The target is prephenate dehydratase from Blastocatellia, an enzyme of phenylalanine biosynthesis. The site is a stretch of beta sheet flanked by a helix and loops, and the design that meets it is an 89-residue minibinder.

Target sequence: MIPRVAIQGIKGSYSEEAAAGFFESEFSLVECSDFDSAFSAITSGDADRLVVPVRNQIVGEISIVTQLIRKFGLKKMSEIVLTIDHVLAAAVGMEFANVRYVSSHVEALRQCSDFFSQFPQIAQITGKDTASCMRAAVRSRRDGRAAIGSRRAAEIYGAEVLCENISNAKENHTTFHLLSSNTN

Starting binder: MKTQFEKAEEKRKLLEEYGADLYDSDFQLAVKGGKIYVYVSFFDEDIGEEVSVTVPYEDAYELLKEGKVKDLDELVELQRKKYFERKKQ

Modelled complex:
């Protein structure tokens, strides 16, 4: 009825954004902590579909994922390409001039290093992932806290976007596959 | 060739021997101006908000290493106490 879609990540991650791109209608998200768990969910029948990144323009092939696809013989149903575009966002009413702390996943921070070079007064805090940092920044009453993540994460968690297009690279695309088990 | 974040991760691991899960605590590592700090937060009831202070990593590590604070929870409490003492002045 409603498809159960496994991803590595949580609501507001780029993987969840990709899942939403495949399923215009309602779907149930199965959030997994790592790729092994996500693949186990589809092979065990706890999920009906799996959405995973397979290739990124900067990193290339995501070999752990492509190896797992081959290992379990999963069937590619479709693919989508997402532009990975980082925004700076905070609780509604925050002004950029008052930002003192920015949190995100280490790779997202690294991908925005040119932006941070312009604002050496801003402390960068490494967090678990972009979506959880966005959720924390919106829920934080701490003055001057913002997060880096996707525009979708900002929308989901009710954050106000302070700056857009802050990534070093003009083009950063990730290809995601929608996968099923061979028994479908 | 190590990045500032790789250096911060190494320093995070050194602090873990004092019993903290730094990803899930009110205390994290921060990078500012190429230097590493311990980011400490706590609630200020007078203003009804969380406040944050930073402590140079080496200062925080020395306090733990010398046993002047027994763990990361005591480090947070020390910074909280200092914060409120400064507010009275």
């Amino acid at each position: 009825m409603i498809p159960r879609v496994a991803i590595q990540g949580i609501k507001g991650s780029y993987s969840e954004e990709a899942a939403a791109g495949f399923f215009e209608s309602e779907f149930s998200l199965v959030e997994c902590s790592d790729f092994d768990s996500a693949f186990s969910a589809i092979t065990s029948g706890d999920a009906d579909r799996l959405v995973v990144p397979v290739r990124n323009q900067i990193v290339g092939e995501i070999s752990i994922v492509t190896q797992l696809i081959r290992k379990f013989g999963l069937k590619k149903m479709s693919e989508i390409v997402l532009t990975i575009d980082h925004v700076l966002a905070a609780a509604v009413g925050m002004e950029f001039a008052n930002v003192r702390y920015v949190s995100s996943h280490v790779e997202a921070l690294r991908q925005c290093s040119d932006f941070f070079s312009q604002f050496p007064q801003i402390a960068q805090i490494t967090g678990k992932d972009t979506a959880s940092c966005m959720r924390a920044a919106v829920r934080s009453r701490r003055d001057g806290r913002a997060a880096i993540g996707s525009r979708r994460a900002a929308e989901i968690y009710g954050a106000e976007v302070l700056c857009e297009n802050i990534s070093n690279a003009k083009e950063n695309h990730t290809t995601f596959h929608l996968l099923s088990s061979n028994t479908n | 060739m190590k990045t500032q974040f790789e250096k911060a991760e190494e320093k995070r691991k050194l602090l873990e021997e004092y019993g903290a899960d730094l990803y899930d605590s009110d205390f994290q590592l921060a990078v500012k101006g190429g230097k590493i700090y311990v980011y400490v937060s706590f609630f200020d009831e007078d203003i009804g908000e969380e406040v944050s202070v930073t402590v140079p990593y080496e200062d925080a590590y020395e306090l733990l290493k010398e046993g002047k604070v027994k763990d990361l929870d005591e480090l947070v409490e020390l910074q909280r106490k200092k914060y409120f003492e400064r507010k009275k002045q």

Every structure and every change in binding described here is computed, and none is measured. Residues numbered above 100 belong to the target, and all others named belong to the binder.

At the start, the binder's first strand runs beside target residues Ala123 to Thr126, with a backbone hydrogen bond between Val31 and Gln124. Phe5, on the first helix, rests against Val106, Leu109, Gln124 and Thr126, while the second and third strands face Tyr101 and Arg142. Each mutant is made from, and compared with, the parent sequence, meaning the best design so far.

Lys32, on the binder's first strand, lies against target Gln121 and Ala123. For the K32L mutant, what is the direction of any change in binding?

Prediction: Upward; binding improves. Leu32 touches the same residues, and elsewhere Tyr23 gains contact with Lys128. Leucine probably suits the small, nonpolar Ala123 better than a flexible, charged lysine does. K32L is carried forward.

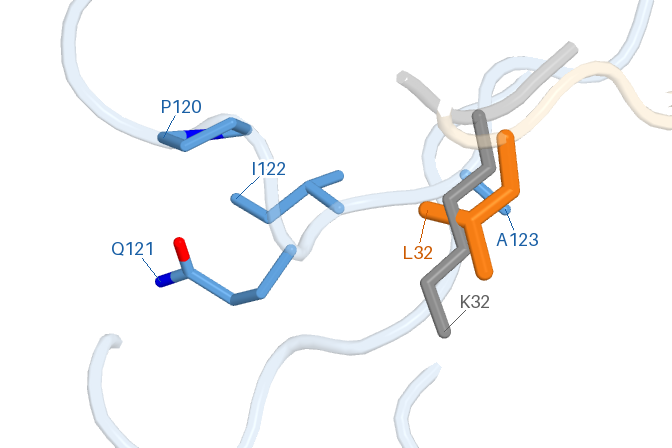
K32L beside target Pro120 to Ala123, with the old side chain in gray, the new one in orange and target residues in blue. The close-ups each come from a single predicted structure, whose polar contacts are dashed; the text counts only contacts that most of the models share.

Gln4, on the first helix, only grazes target Gln124. Is binding impaired by Q4Y?

Prediction: Yes, impaired. Tyr4 finds no lasting contact with the target. The lost contact was marginal, so the cost may lie in accommodating a bulky ring, though the contacts do not settle this. Gln4 stays.

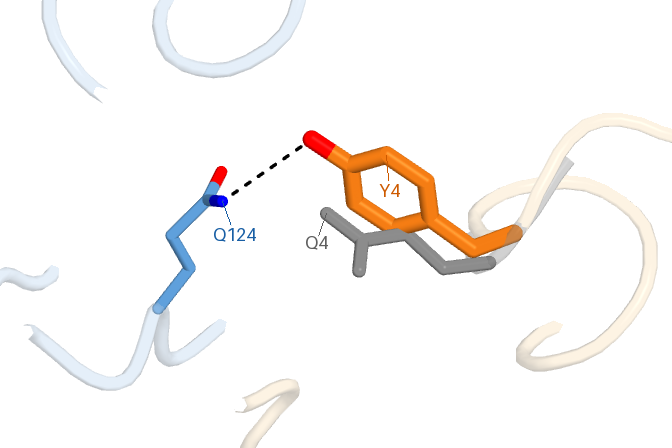
Q4Y beside target Gln124.

Glu49, on the third strand, rests against target Arg142 and forms a salt bridge with it. Which word fits the binding of the E49A mutant: stronger or weaker?

Prediction: Weaker, by a wide margin. The binder can no longer be placed reliably on the target, so there are no new contacts to read. Alanine removes both charge and reach, which suggests that an acidic side chain helps anchor this strand to the arginine-rich loop. Glu49 is retained.

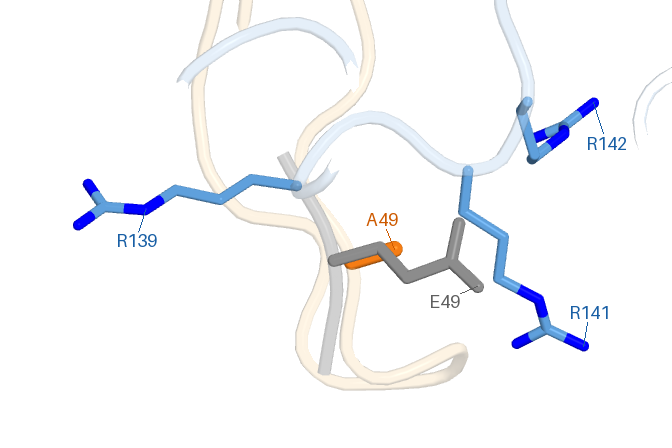
E49A with target Arg139, Arg141 and Arg142.

Lys82 sits on the third helix and has no regular contact with the target. After K82Q, how well does this binder bind?

Prediction: Probably about as well as before. Gln82 also stays out of the interface, as expected for a polar swap away from the site. Phe5 picks up a contact with Arg110 without evident benefit, and the mutation is not kept.

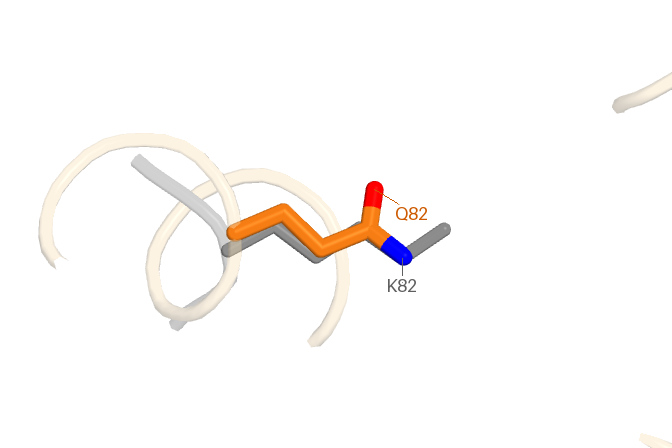
K82Q, with the old binder laid onto the new pose and no target residue close enough to draw.

Glu74, also on the third helix, likewise has no steady partner on the target. How does E74D fare against the target compared with the parent sequence?

Prediction: It fares about equally. Asp74 keeps the charge on a shorter side chain and remains clear of the target, so the interface presumably sees little difference. The parent sequence stands.

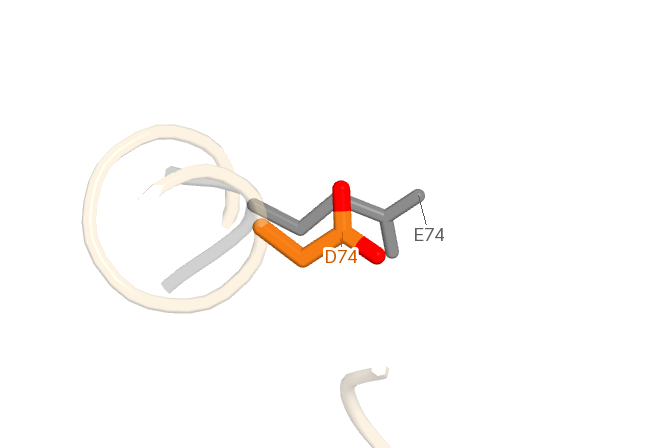
E74D, with no target residue near enough to show.

Tyr39, on the second strand, lies against target Tyr101 and Ile125 and, in the parent sequence, hydrogen-bonds to Asp143. Thr54, on the third strand, also touches Tyr101. Does Y39F+T54N help or hurt?

Prediction: It hurts. Phe39 contacts Tyr101, Ile125 and Arg145 but has no hydroxyl for the hydrogen bond. Asn54 hardly reaches Tyr101, and Gln28 loses a hydrogen bond to Arg145. Lost polar bonds or poorer cover of the target's ring could be responsible, and the pair does not separate them. Neither mutation is kept.

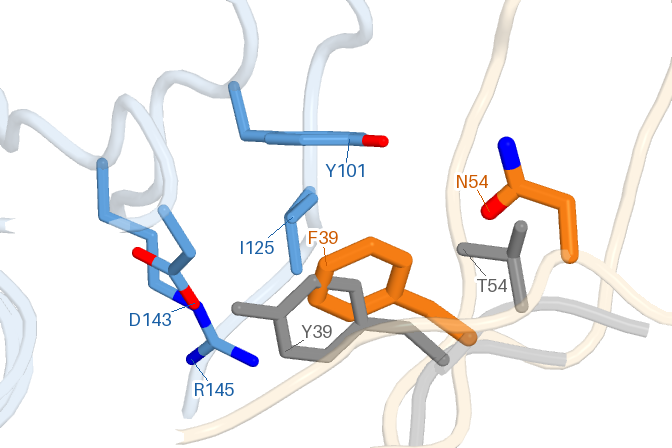
Y39F+T54N with target Tyr101, Ile125, Asp143 and Arg145.

Tyr23, in a binder loop, leans on target Gly127 and Lys128. In which direction, if any, does Y23Q move binding?

Prediction: No directional change. Gln23 holds no lasting contact with the target, which suggests that the ring's contact with this loop contributes little. A residue can sit in an interface without carrying it. Tyr23 remains.

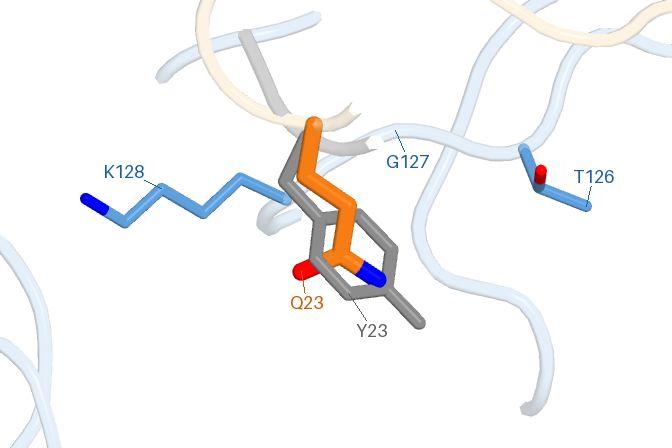
Y23Q near target Thr126, Gly127 and Lys128.

Gln4 brushes target Gln124 from the first helix, while Leu22, in a loop, has no regular target contact. Is binding impaired by Q4L+L22N?

Prediction: No, it is preserved. Neither new side chain engages the target. The hydrogen bond from Tyr39 to Asp143 and the contact of Thr54 with Tyr101 both disappear, so neither seems essential. Losing the touch on Gln124 also looks like a poor explanation for Q4Y. The parent sequence is unchanged.

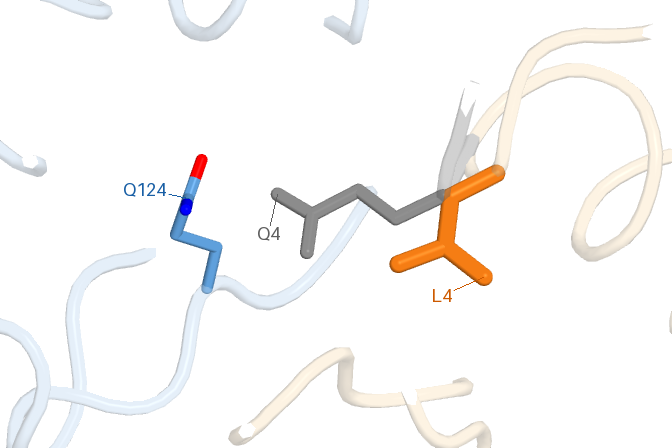
Q4L beside target Gln124.

Thr54 meets the ring of target Tyr101 from the third strand. Is stronger or weaker the word for the T54L mutant's binding?

Prediction: Stronger, and by a lot. Leu54 also lies against Tyr101. Elsewhere, the Leu29 backbone gains a hydrogen bond to Thr126 and Phe5 reaches Arg110, while Tyr39 gives up its bond to Asp143. A longer, wholly nonpolar side chain probably covers the aromatic ring better and may help seat the neighbouring strands. T54L joins K32L in the parent sequence.

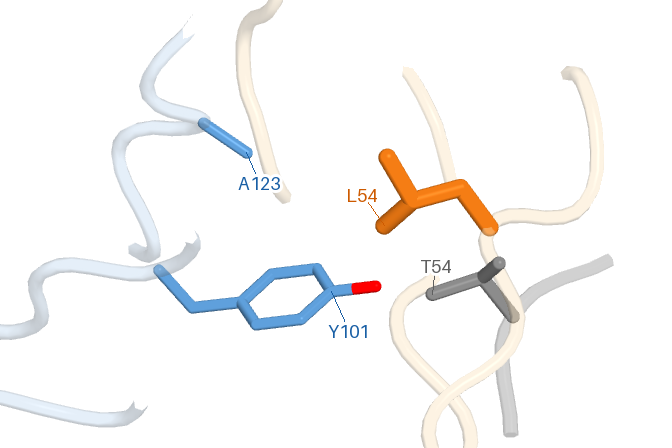
T54L with target Tyr101 and Ala123.

Glu50, on the third strand, makes only glancing contact with target Ser140 and Asp143. How well does the binder bind after E50R?

Prediction: Probably much as it did before. Arg50 skims Ser140, Arg142 and Asp143. Even a charge reversal is tolerated, perhaps because neither long side chain settles against the loop. The mutation is not adopted.

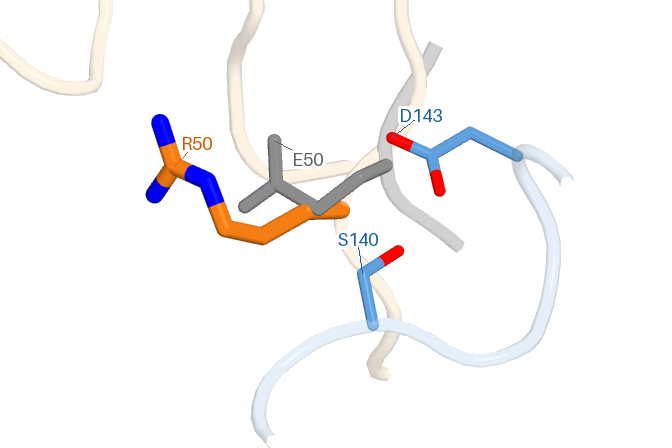
E50R near target Ser140 and Asp143.

Ala8, on the first helix, has no steady target contact, and Glu50 still only skirts Ser140 and Asp143. Briefly, how does A8L+E50D fare compared with the parent sequence?

Prediction: It fares better. Leu8 reaches Thr126. Asp50 settles against Arg141 and Arg142, hydrogen-bonding to the Arg141 backbone through both its own backbone and its side chain. Asp24 gains a salt bridge with Lys128 and Phe43 meets Arg141, while Phe5 leaves Gln124. Leucine may fill a gap, and the shorter acid may let the strand approach the basic loop, but neither can be credited alone. Both are carried forward.

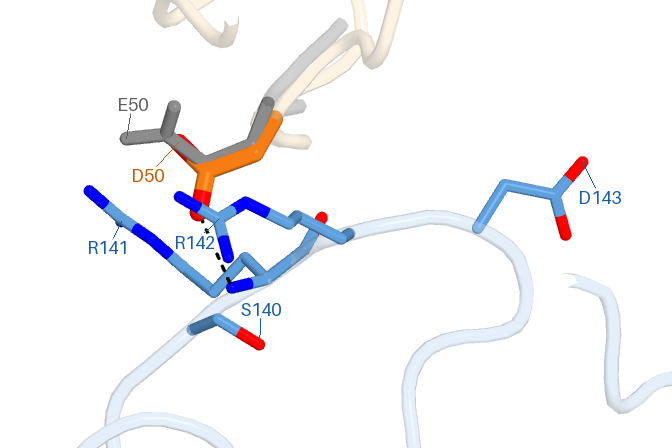
E50D with target Ser140, Arg141, Arg142 and Asp143.

Asp24, in a loop, now forms a salt bridge with target Lys128, and Leu29, on the first strand, hydrogen-bonds to Thr126 through its backbone. Does D24G+L29W help or hurt?

Prediction: It hurts. Gly24 has no lasting target contact, while Trp29 keeps the backbone bonds and adds its side chain against Thr126. Phe5 regains Gln124, Gly33 pairs with the Pro120 backbone and Ser52 hydrogen-bonds to Arg145. However, Leu8 comes off Thr126, Ala30 off Ile125 and Tyr39 off Tyr101. The large indole may displace useful packing, or glycine may loosen the loop. Both mutations are dropped.

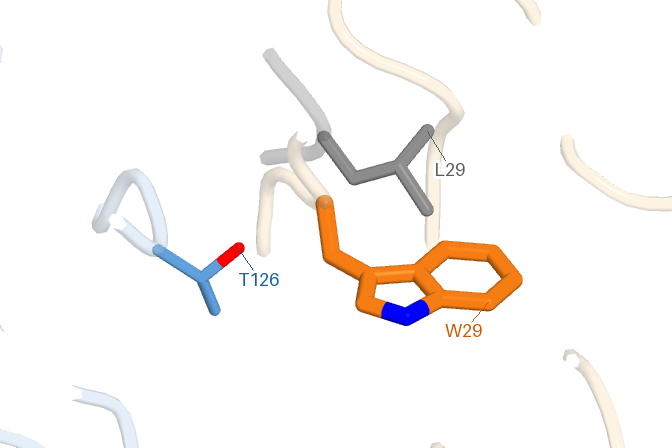
L29W beside target Thr126.

Asp26 lies in the loop before the first strand, without a regular partner on the target. For the D26N mutant, which way does binding shift, if at all?

Prediction: Neither up nor down. Asn26 does not engage the target either, so the charge at this position appears to matter little. Asp26 stays.

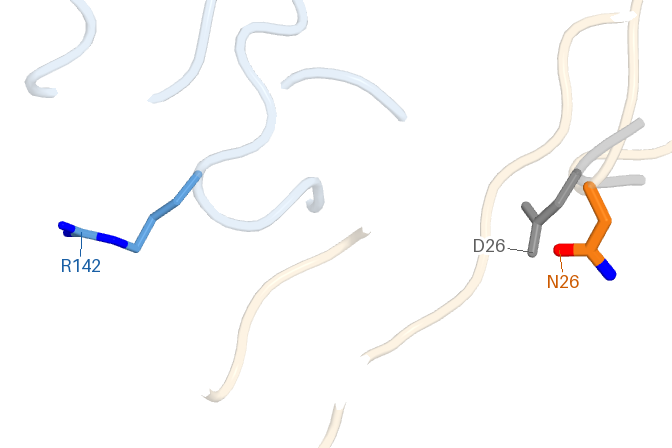
D26N with target Arg142.

On the first helix, Gln4 lightly touches target Gln124 and Leu8 rests on Thr126. Does Q4V+L8M impair binding?

Prediction: No, it is preserved. Val4 makes no steady contact, and Met8 takes over the contact with Thr126, plausibly because it is a nonpolar side chain of similar size. The salt bridge between Asp24 and Lys128 is lost, which argues against its being the main reason for the D24G+L29W result. The parent sequence stands.

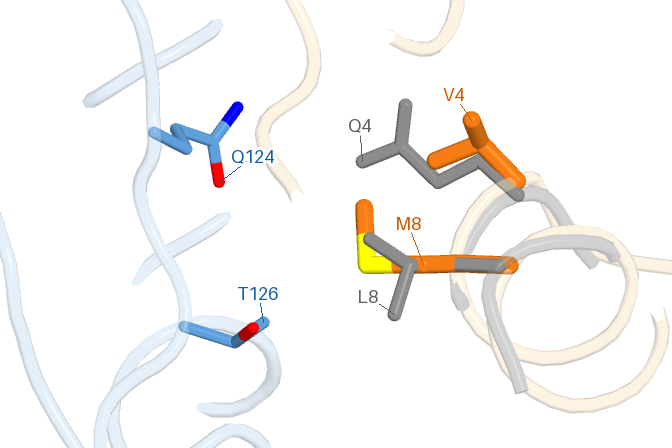
Q4V+L8M with target Gln124 and Thr126.

Leu54, on the third strand, sits against target Tyr101. Which describes the L54V mutant's binding: stronger or weaker?

Prediction: Weaker. Val54 scarcely reaches the ring, and Asp24 loses its salt bridge with Lys128. Valine is nonpolar but shaped like threonine, so leucine's advantage over both probably depends on length as well as hydrophobicity. Leu54 is retained.

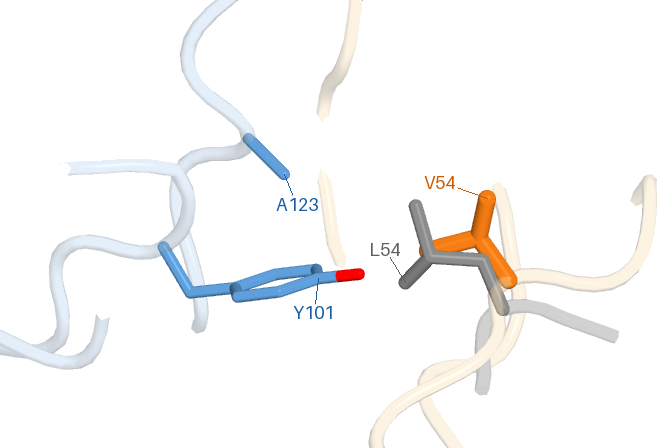
L54V with target Tyr101 and Ala123.

Ala30, on the first strand, has its methyl group against target Ile125. After A30D, how well does this binder bind?

Prediction: Probably far less well than before. No dependable arrangement of the complex emerges. Aspartate would likely press a charge against a nonpolar side chain, just between the backbone bonds made by Leu29 and Val31. Ala30 stays.

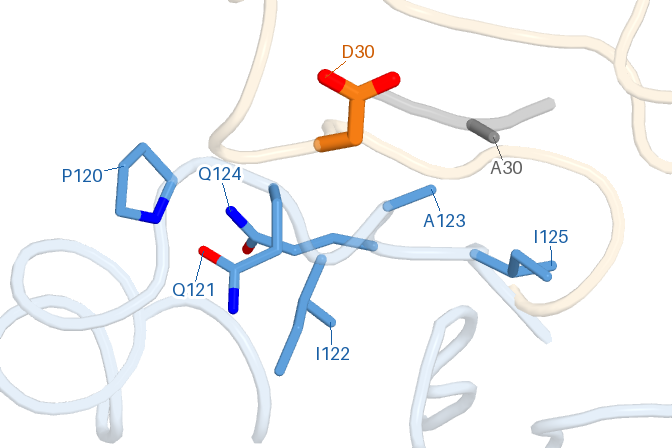
A30D, with the mutant laid onto the earlier design's pose beside target Pro120 to Ile125.

The best design overall is A8L+K32L+E50D+T54L. It is predicted to bind far better than the starting binder, and its interface is modelled with confidence.

Final sequence: MKTQFEKLEEKRKLLEEYGADLYDSDFQLAVLGGKIYVYVSFFDEDIGEDVSVLVPYEDAYELLKEGKVKDLDELVELQRKKYFERKKQ

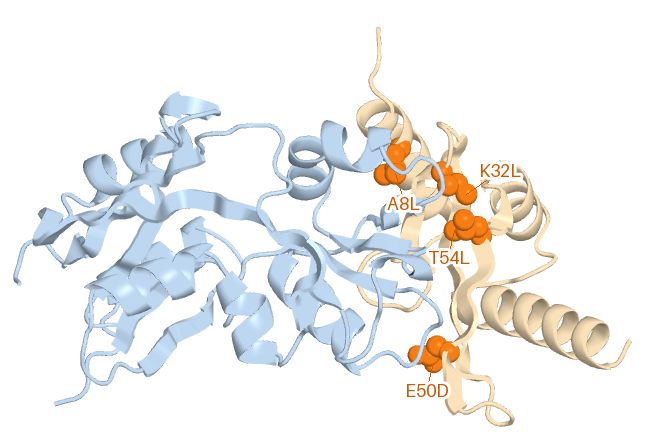
The whole final complex, with the target in pale blue, the binder in pale orange and side chains that differ from the start as orange spheres.

For this target, the predictions favor a binder strand paired with the target's own, through the backbones of Leu29 and Val31 against Thr126 and Gln124, and surrounded by nonpolar side chains of suitable size. Leucine at position 54 on Tyr101 brings the largest predicted gain, leucine at 32 suits Gln121 and Ala123, and alanine at 30 fits against Ile125. Phe5 covers the target's helix and Tyr39 spans Tyr101 and Ile125, although neither is tested alone.

At the arginine-rich loop, the predictions favor glutamate at position 49. They also favor aspartate at 50 together with leucine at 8 on Thr126, a gain seen only for the pair. The changes tried at positions 22, 23, 26, 74 and 82 make little computed difference.

The predictions weigh most heavily against placing an acid at position 30 or removing the one at 49. They also disfavor a shorter side chain at 54, tyrosine at 4, and the combinations Y39F+T54N and D24G+L29W.